# Shaping an antibody against a helix-turn-helix regulator

Our starting design is an antibody Fv set against a helix-turn-helix transcriptional regulator from a Candidatus Fermentithermobacillaceae bacterium. Every structure and binding effect here is inferred by computation, not observed.

Target: MNRFSPSRLRTALQKSGMNQAELAGKMGVSRAALSRILRGLRSPNSRFIAALKRGFPNLPMEYFFEIRPPKEERPGRK

Starting design: VH: EVQLVESGGGLVQPGGSLRLSCAASEFTISDYDMSWVRQAPGKGLEWVSVIMKDGFILYADSVKGRFTISRDSSKNTLYLQMNSLRAEDTAVYYCARDTITNHLDYWGQGTLVTVSS VL: DIQMTQPPSPLFASVGDRVTITCRASQSVYKSLAWYQQKPGKAPKLLIYKASNLHSGVPSRFSGSGSETEFTLTISSLQPDDFATYYCQQQNFFTYTFGQGTKVEIK

Co-folded model of the target and the binder:
Amino acid sequence: MNRFSPSRLRTALQKSGMNQAELAGKMGVSRAALSRILRGLRSPNSRFIAALKRGFPNLPMEYFFEIRPPKEERPGRK
Amino acid sequence: EVQLVESGGGLVQPGGSLRLSCAASEFTISDYDMSWVRQAPGKGLEWVSVIMKDGFILYADSVKGRFTISRDSSKNTLYLQMNSLRAEDTAVYYCARDTITNHLDYWGQGTLVTVSS
Amino acid sequence: DIQMTQPPSPLFASVGDRVTITCRASQSVYKSLAWYQQKPGKAPKLLIYKASNLHSGVPSRFSGSGSETEFTLTISSLQPDDFATYYCQQQNFFTYTFGQGTKVEIK
Repeated sequence: MNRFSPSRLRTALQKSGMNQAELAGKMGVSRAALSRILRGLRSPNSRFIAALKRGFPNLPMEYFFEIRPPKEERPGRK
Repeated sequence: EVQLVESGGGLVQPGGSLRLSCAASEFTISDYDMSWVRQAPGKGLEWVSVIMKDGFILYADSVKGRFTISRDSSKNTLYLQMNSLRAEDTAVYYCARDTITNHLDYWGQGTLVTVSS
Repeated sequence: DIQMTQPPSPLFASVGDRVTITCRASQSVYKSLAWYQQKPGKAPKLLIYKASNLHSGVPSRFSGSGSETEFTLTISSLQPDDFATYYCQQQNFFTYTFGQGTKVEIK
């Protein structure tokens, strides 16, 4: 199962040298929505995911998704 | 201080294979992004590949499908497997420690790969 | 696909000169740009990161400026040790591109 990764979005933001306001502007999303998604407080909708290409045009979209194991005994190992 | 030592370079025929190693000391390679950068004789720097701390891998288009980056945390060593080598792959190959802001703060001294008949 | 362009090499200069090397990005990289120095037979050495931050141990005569698409490395008073090739590198995530280099040679 592929799941959106707030930590990979945070990594992409750090590596880009943009702040949140600059990224939100480039993506065409509200700063509030970006902040909540970065903190893991809100799941991204399909519009936000599509906007990631505007924010990171050279980044493969699969970077933002991780496979999460379904079983509890492994969640802290990786 | 931080040291990176490349090895495995040499002379190889077109179509051949070579495996480069980069032994790291004074830091744990799995805590950092790690890159390979090459420089053909008399030419500029060309990024080749990165393995990110989180395990994500990227390649330059010129080597995609032919080169494989990997790491072995138990040996604290980065690798570059080079297959289907071509004359244009002739270069000094550097490994470099990559930071969260994508600058290369420590470089090895390089290992020369020559692809020639 | 961000391309980095540096002016033609070589750049001729004398000891004591103020030397300015420019780097242009094909699209905005904000302040995410690094400068490297390389001498023949040696690995590159980091000078500047994030456009203007001096890396540890780099002499203060080196400075960086710029943002977005136009960047400058300045050597305020060229020293004999500074004859080398200088590369800019955009630090934008996942597209590690270097400029072609600018060689500073003795006039």

Numbering runs sequentially along each chain. Heavy D33, M52 and N102 and light F93 surround target K15. Heavy D54 and F56 meet target Y63, while light Y30 rests on target M18, E22 and K26. We compare each variant with the incumbent, the best design so far.

## 1. Heavy D54S, F56Y, I100R; light S32T

Heavy D54 binds target R8 and Y63, heavy F56 touches target E62 and Y63, heavy I100 meets target Q14, and light S32 hydrogen-bonds to target S16's backbone. What if all four change?

The predicted effect is negative. The salt bridge to R8, both positions' hydrogen bonds and the E62 contact disappear, and the hold on target K15 loosens. These losses may add up.

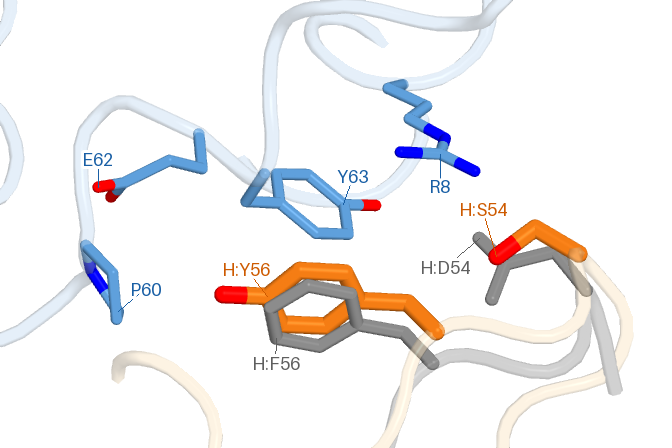
Heavy F56Y and D54S near target R8, E62 and Y63, with old side chains gray, new ones orange and target residues blue. Dashes in these pictures mark polar contacts in a single prediction; the text goes by what most predictions agree on, which may be fewer bonds.

## 2. Heavy M52Y, I100Q; light F93L, Y96E

Heavy M52 and light F93 both touch target K15 and Y63, heavy I100 meets target Q14, and light Y96 grazes K15. How do these replacements fare?

They come out behind in the prediction. Heavy Q100 adds hydrogen bonds and light L93 preserves its contacts, but heavy Y52 and light E96 both leave K15, perhaps outweighing the gains.

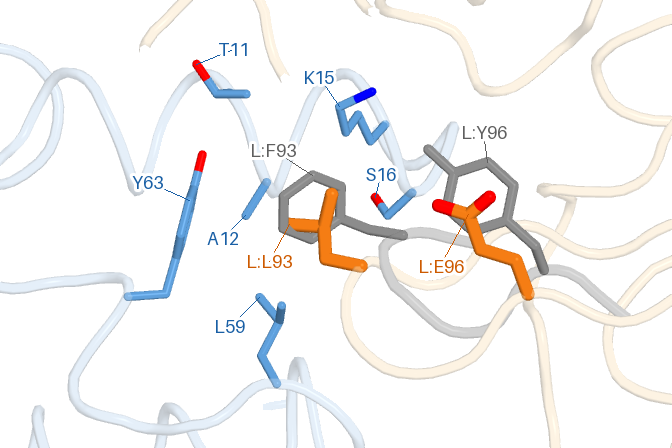
Light F93L and Y96E near target K15, L59 and Y63.

## 3. Heavy D54N

This aspartate forms a salt bridge with target R8 and a hydrogen bond with target Y63. Does its charge matter?

The ranking holds level. Asparagine only brushes both residues, so the bridge seems dispensable, as exposed ion pairs often are.

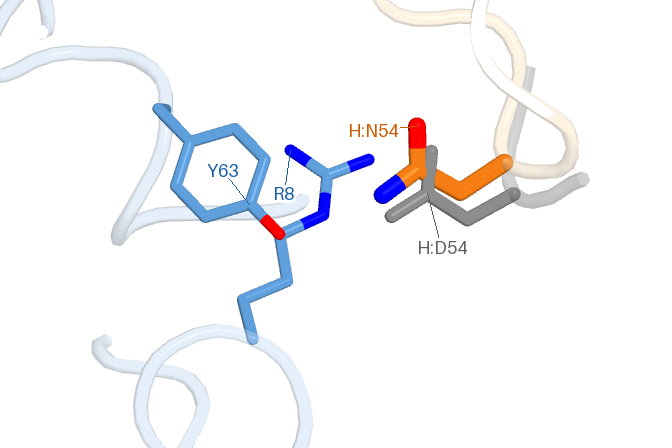
Heavy D54N beside target R8 and Y63.

## 4. Heavy M52F

The methionine lies against target K15 and Y63. What would a rigid ring do?

Predicted affinity is about the same. Phenylalanine keeps both contacts, apparently supplying equivalent nonpolar surface.

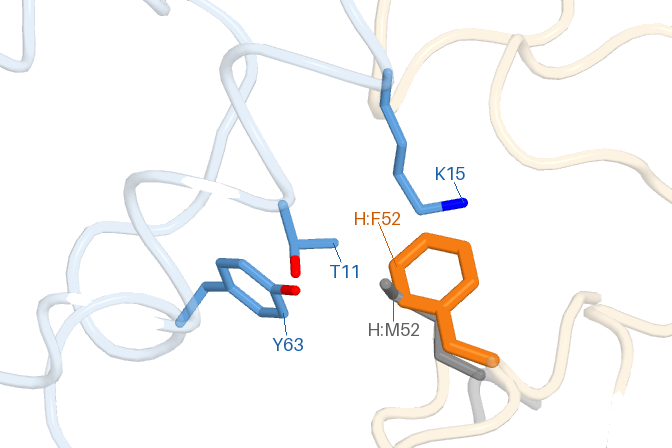
Heavy M52F beside target K15 and Y63.

## 5. Heavy F56L, N102T; light S32R, F94N

Heavy F56 covers target E62 and Y63, and light F94 touches target L59. Heavy N102 and light S32 hydrogen-bond to target K15 and S16, respectively. What follows from replacing them?

The variant ranks lower, and its placement is too uncertain to read contacts from. Losing two aromatic rings while adding a bulky arginine could be responsible.

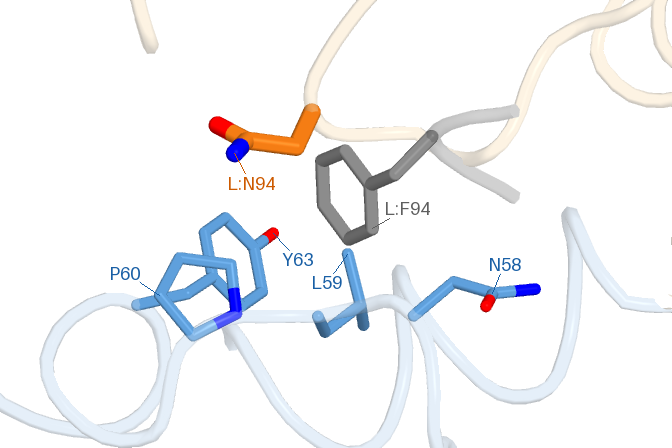
Light F94N near target N58, L59 and P60.

## 6. Light F93N

This ring touches target A12, K15, L59 and Y63. What happens with a small polar residue instead?

The prediction hardly moves. Asparagine settles against target F56 and N58, perhaps making up for the ring's lost contacts.

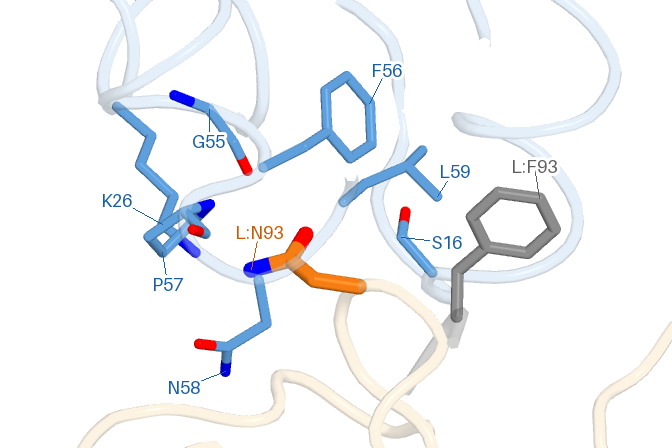
Light F93N near target F56, N58 and L59.

## 7. Heavy K53E, D54N, N102S

Heavy K53 has no stable partner, D54 binds target R8 and Y63, and N102 hydrogen-bonds to target K15. Where does this trio land?

It ranks level with the incumbent. Heavy E53 and S102 make no lasting contact, N54 makes only faint ones, and heavy M52 disengages. The lost interactions appear inessential.

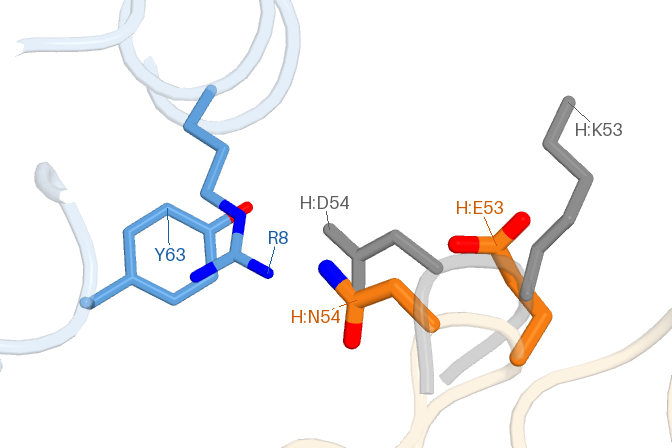
Heavy D54N and K53E near target R8 and Y63.

## 8. Heavy D33N, I100F; light F93L

Heavy D33 forms a salt bridge with target K15, light F93 leans on that lysine, and heavy I100 touches target Q14. What do you expect?

The predicted effect is strongly negative, and no reliable binding mode emerges. Removing K15's charge partner is a plausible cause, though the other changes may contribute.

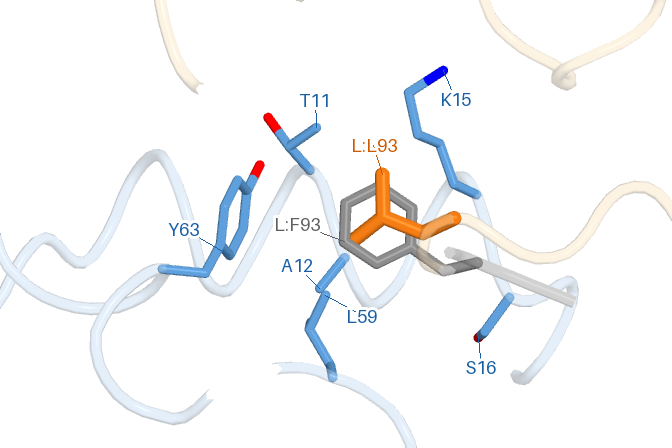
Light F93L near target A12, K15 and Y63.

## 9. Heavy D54N; light N92T, F93N

Heavy D54 binds target R8 and Y63, light N92 has no regular partner, and light F93 spans target A12, K15, L59 and Y63. How do the changes combine?

The variant ranks higher and becomes the incumbent. Heavy N54 rests on R8, light T92 grazes target S16, and light N93 makes a backbone hydrogen bond with target N58. D54N and F93N were each neutral alone, which points to the threonine or the combination.

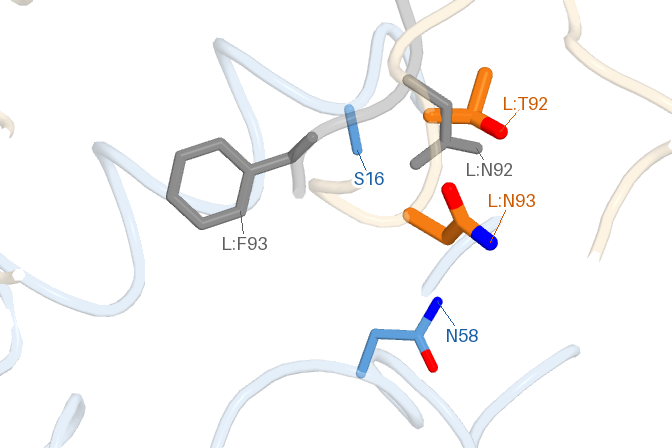
Light F93N and N92T near target S16 and N58, with the old binder overlaid on the new pose.

## 10. Heavy T101S, N102S; light S52N, T95L

Heavy N102 hydrogen-bonds to target K15's backbone, and light T95 touches target N58. Heavy T101 and light S52 make no steady contact. Which way does this go?

It comes out ahead in the prediction, and all four changes carry forward. Among them only light L95 holds a contact, still with N58. Elsewhere, light S32 and Y96 gain hydrogen bonds to K15 and heavy I100 reaches target T11, suggesting that the loops reseat favorably.

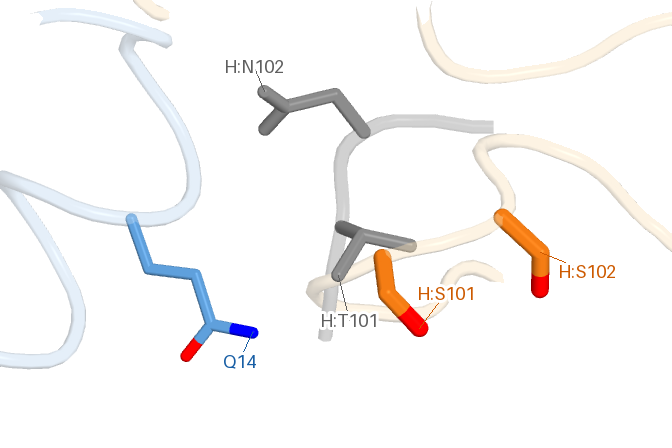
Heavy N102S and T101S near target Q14, with the old binder overlaid on the new pose.

## 11. Heavy S102N, H103G; light T92N

Heavy S102 and H103 lack stable target contacts, while light T92 now hugs target S16 and hydrogen-bonds to its backbone. What do two reversions and a glycine bring?

They are expected to reduce affinity sharply. Heavy N102 regains target K15, but light N92 only skims S16, and light N93 and F94 lose interactions too. The threonine may organize its loop, although glycine could also loosen the heavy loop.

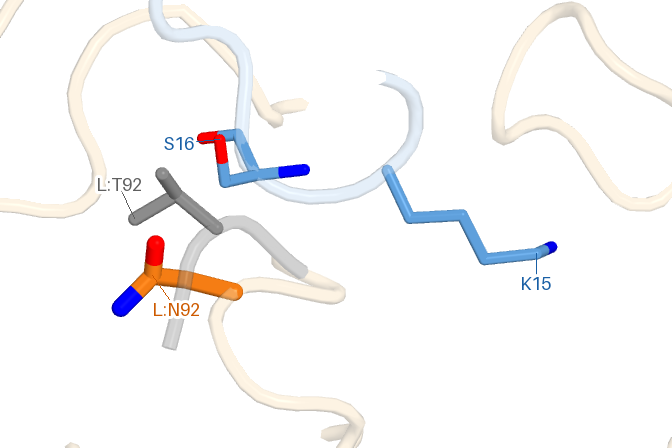
Light T92N beside target K15 and S16.

## 12. Heavy F56R; light K50N, Q91Y

Heavy F56 covers target P60, E62 and Y63, light K50 grazes target Q14, and light Q91 touches target K15. How does this set compare?

It ranks far lower, with no trustworthy pose. Arginine may suit the proline and tyrosine surface poorly, or the new ring may crowd K15.

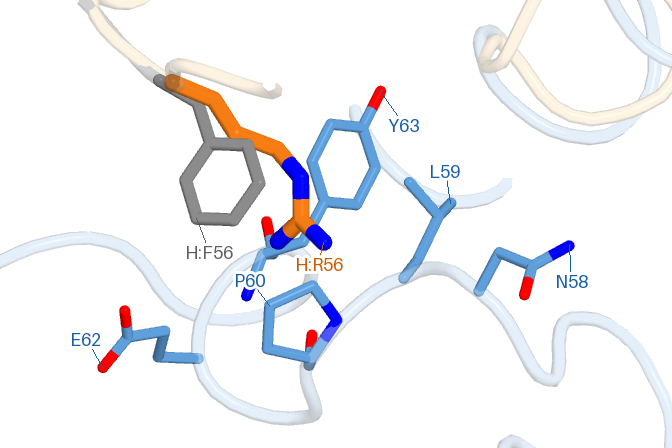
Heavy F56R near target P60, E62 and Y63, with the variant overlaid on the earlier design's pose.

## 13. Heavy D33E

The aspartate pairs with target K15. Does the acid's length matter?

The predicted effect is neutral, so aspartate stays. Glutamate keeps the salt bridge, and light K50 gains a hydrogen bond to target Q14's backbone. Charge seems to count more than reach.

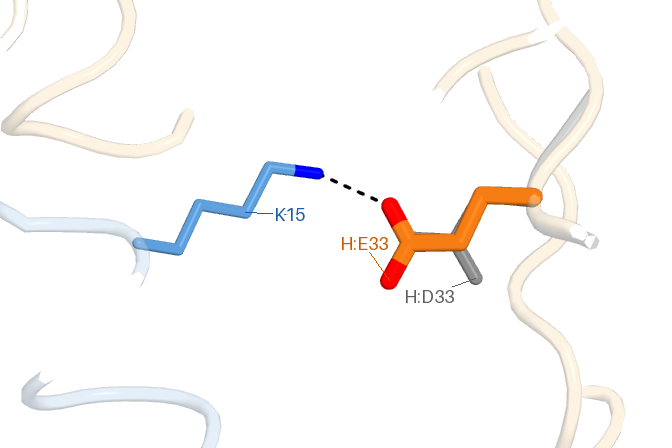
Heavy D33E beside target K15.

## 14. Heavy F56Y; light Y30R, S32A, T92V

Heavy F56 covers target P60, E62 and Y63, and light Y30 lies on target G17, M18 and E22. Light S32 and T92 hydrogen-bond to the target backbone at K15 and S16. What does this exchange yield?

It falls far behind in the prediction. Light R30 forms a salt bridge with E22, but heavy Y56 leaves P60, and both backbone bonds vanish. Valine is shaped like threonine without the hydroxyl, so the missing hydroxyls at light 32 and 92 are likely suspects.

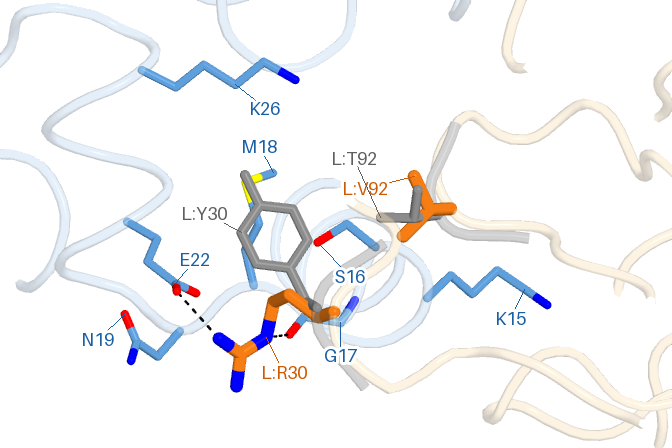
Light Y30R and T92V near target S16, M18 and E22.

## 15. Heavy F56V

The ring sits on target P60, E62 and Y63. What about a small, branched side chain?

This change is expected to enhance affinity, and the incumbent adopts it. Valine keeps P60 and Y63 while letting go of E62. It may fit the nonpolar patch without pressing against the charged glutamate.

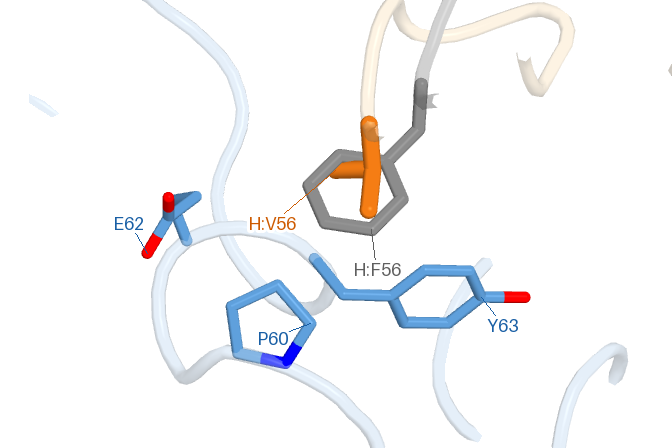
Heavy F56V beside target P60, E62 and Y63.

## 16. Heavy L58M; light F94S, Y96F

Heavy L58 skims target N58 to P60. Light F94 now nestles among target A12, K15, S16, F56 and L59, and light Y96 hydrogen-bonds to K15. What is your guess?

The variant ranks much lower and cannot be placed with confidence. Serine probably leaves the pocket empty, and phenylalanine lacks the hydroxyl that served K15.

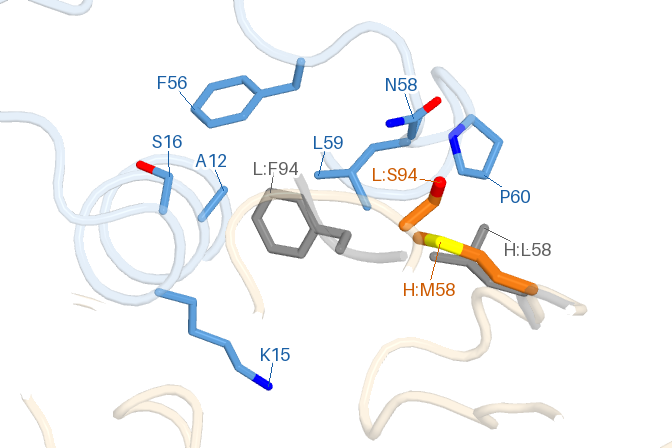
Light F94S and heavy L58M near target A12, F56 and L59, with the variant overlaid on the earlier design's pose.

## 17. Heavy I100E, S101R; light F94W, Y96H

Heavy I100 touches target T11 and Q14, and heavy S101 grazes Q14. Light F94 fills its pocket, and light Y96 bonds to target K15. How do new charges and different rings fare?

The predicted effect is heavily negative. Tryptophan keeps the pocket contacts, but light H96 loses K15 and heavy E100 loses Q14. Those losses may explain the drop, though no change is tested alone.

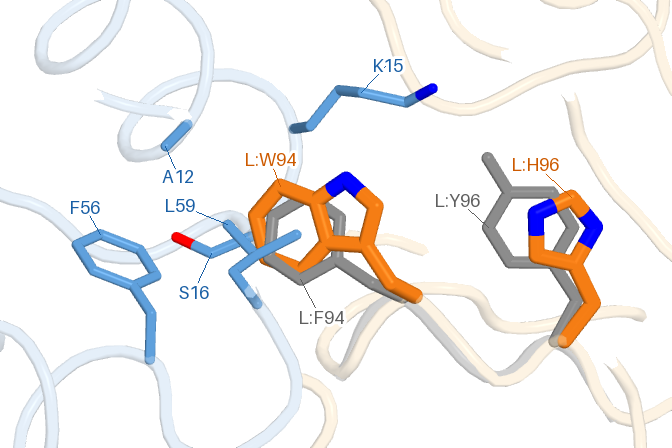
Light F94W and Y96H near target K15, F56 and L59.

## What the target wants

The best design is variant 15, which ranks far above the start and has a confidently predicted interface. It carries heavy D54N, F56V, T101S and N102S, with light S52N, N92T, F93N and T95L.

Final design: VH: EVQLVESGGGLVQPGGSLRLSCAASEFTISDYDMSWVRQAPGKGLEWVSVIMKNGVILYADSVKGRFTISRDSSKNTLYLQMNSLRAEDTAVYYCARDTISSHLDYWGQGTLVTVSS VL: DIQMTQPPSPLFASVGDRVTITCRASQSVYKSLAWYQQKPGKAPKLLIYKANNLHSGVPSRFSGSGSETEFTLTISSLQPDDFATYYCQQQTNFLYTFGQGTKVEIK

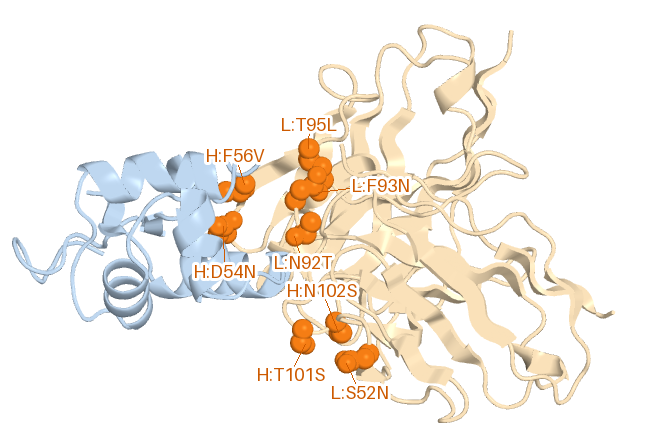
The final complex, with the target pale blue, the binder pale orange and side chains that differ from the start as orange spheres.

The predictions favor surrounding target K15 with an acid at heavy 33, a second salt bridge from heavy D98, and a hydrogen bond from light Y96. They favor small hydroxyl residues at light 32 and 92 for the target backbone at K15 and S16.

Nonpolar contacts complete the modelled site: light F94 between target A12 and L59, light Y30 on target M18, heavy I100 on target T11 and Q14, and a compact valine at heavy 56 on target P60 and Y63. Heavy 54 needs no charge, and light 93 needs no ring.

The predictions argue against neutralizing heavy 33, shrinking light 94, or trading the hydroxyls at light 32, 92 and 96 for new contacts elsewhere. These cautions come from grouped changes, so each is less certain than the preference for valine at heavy 56.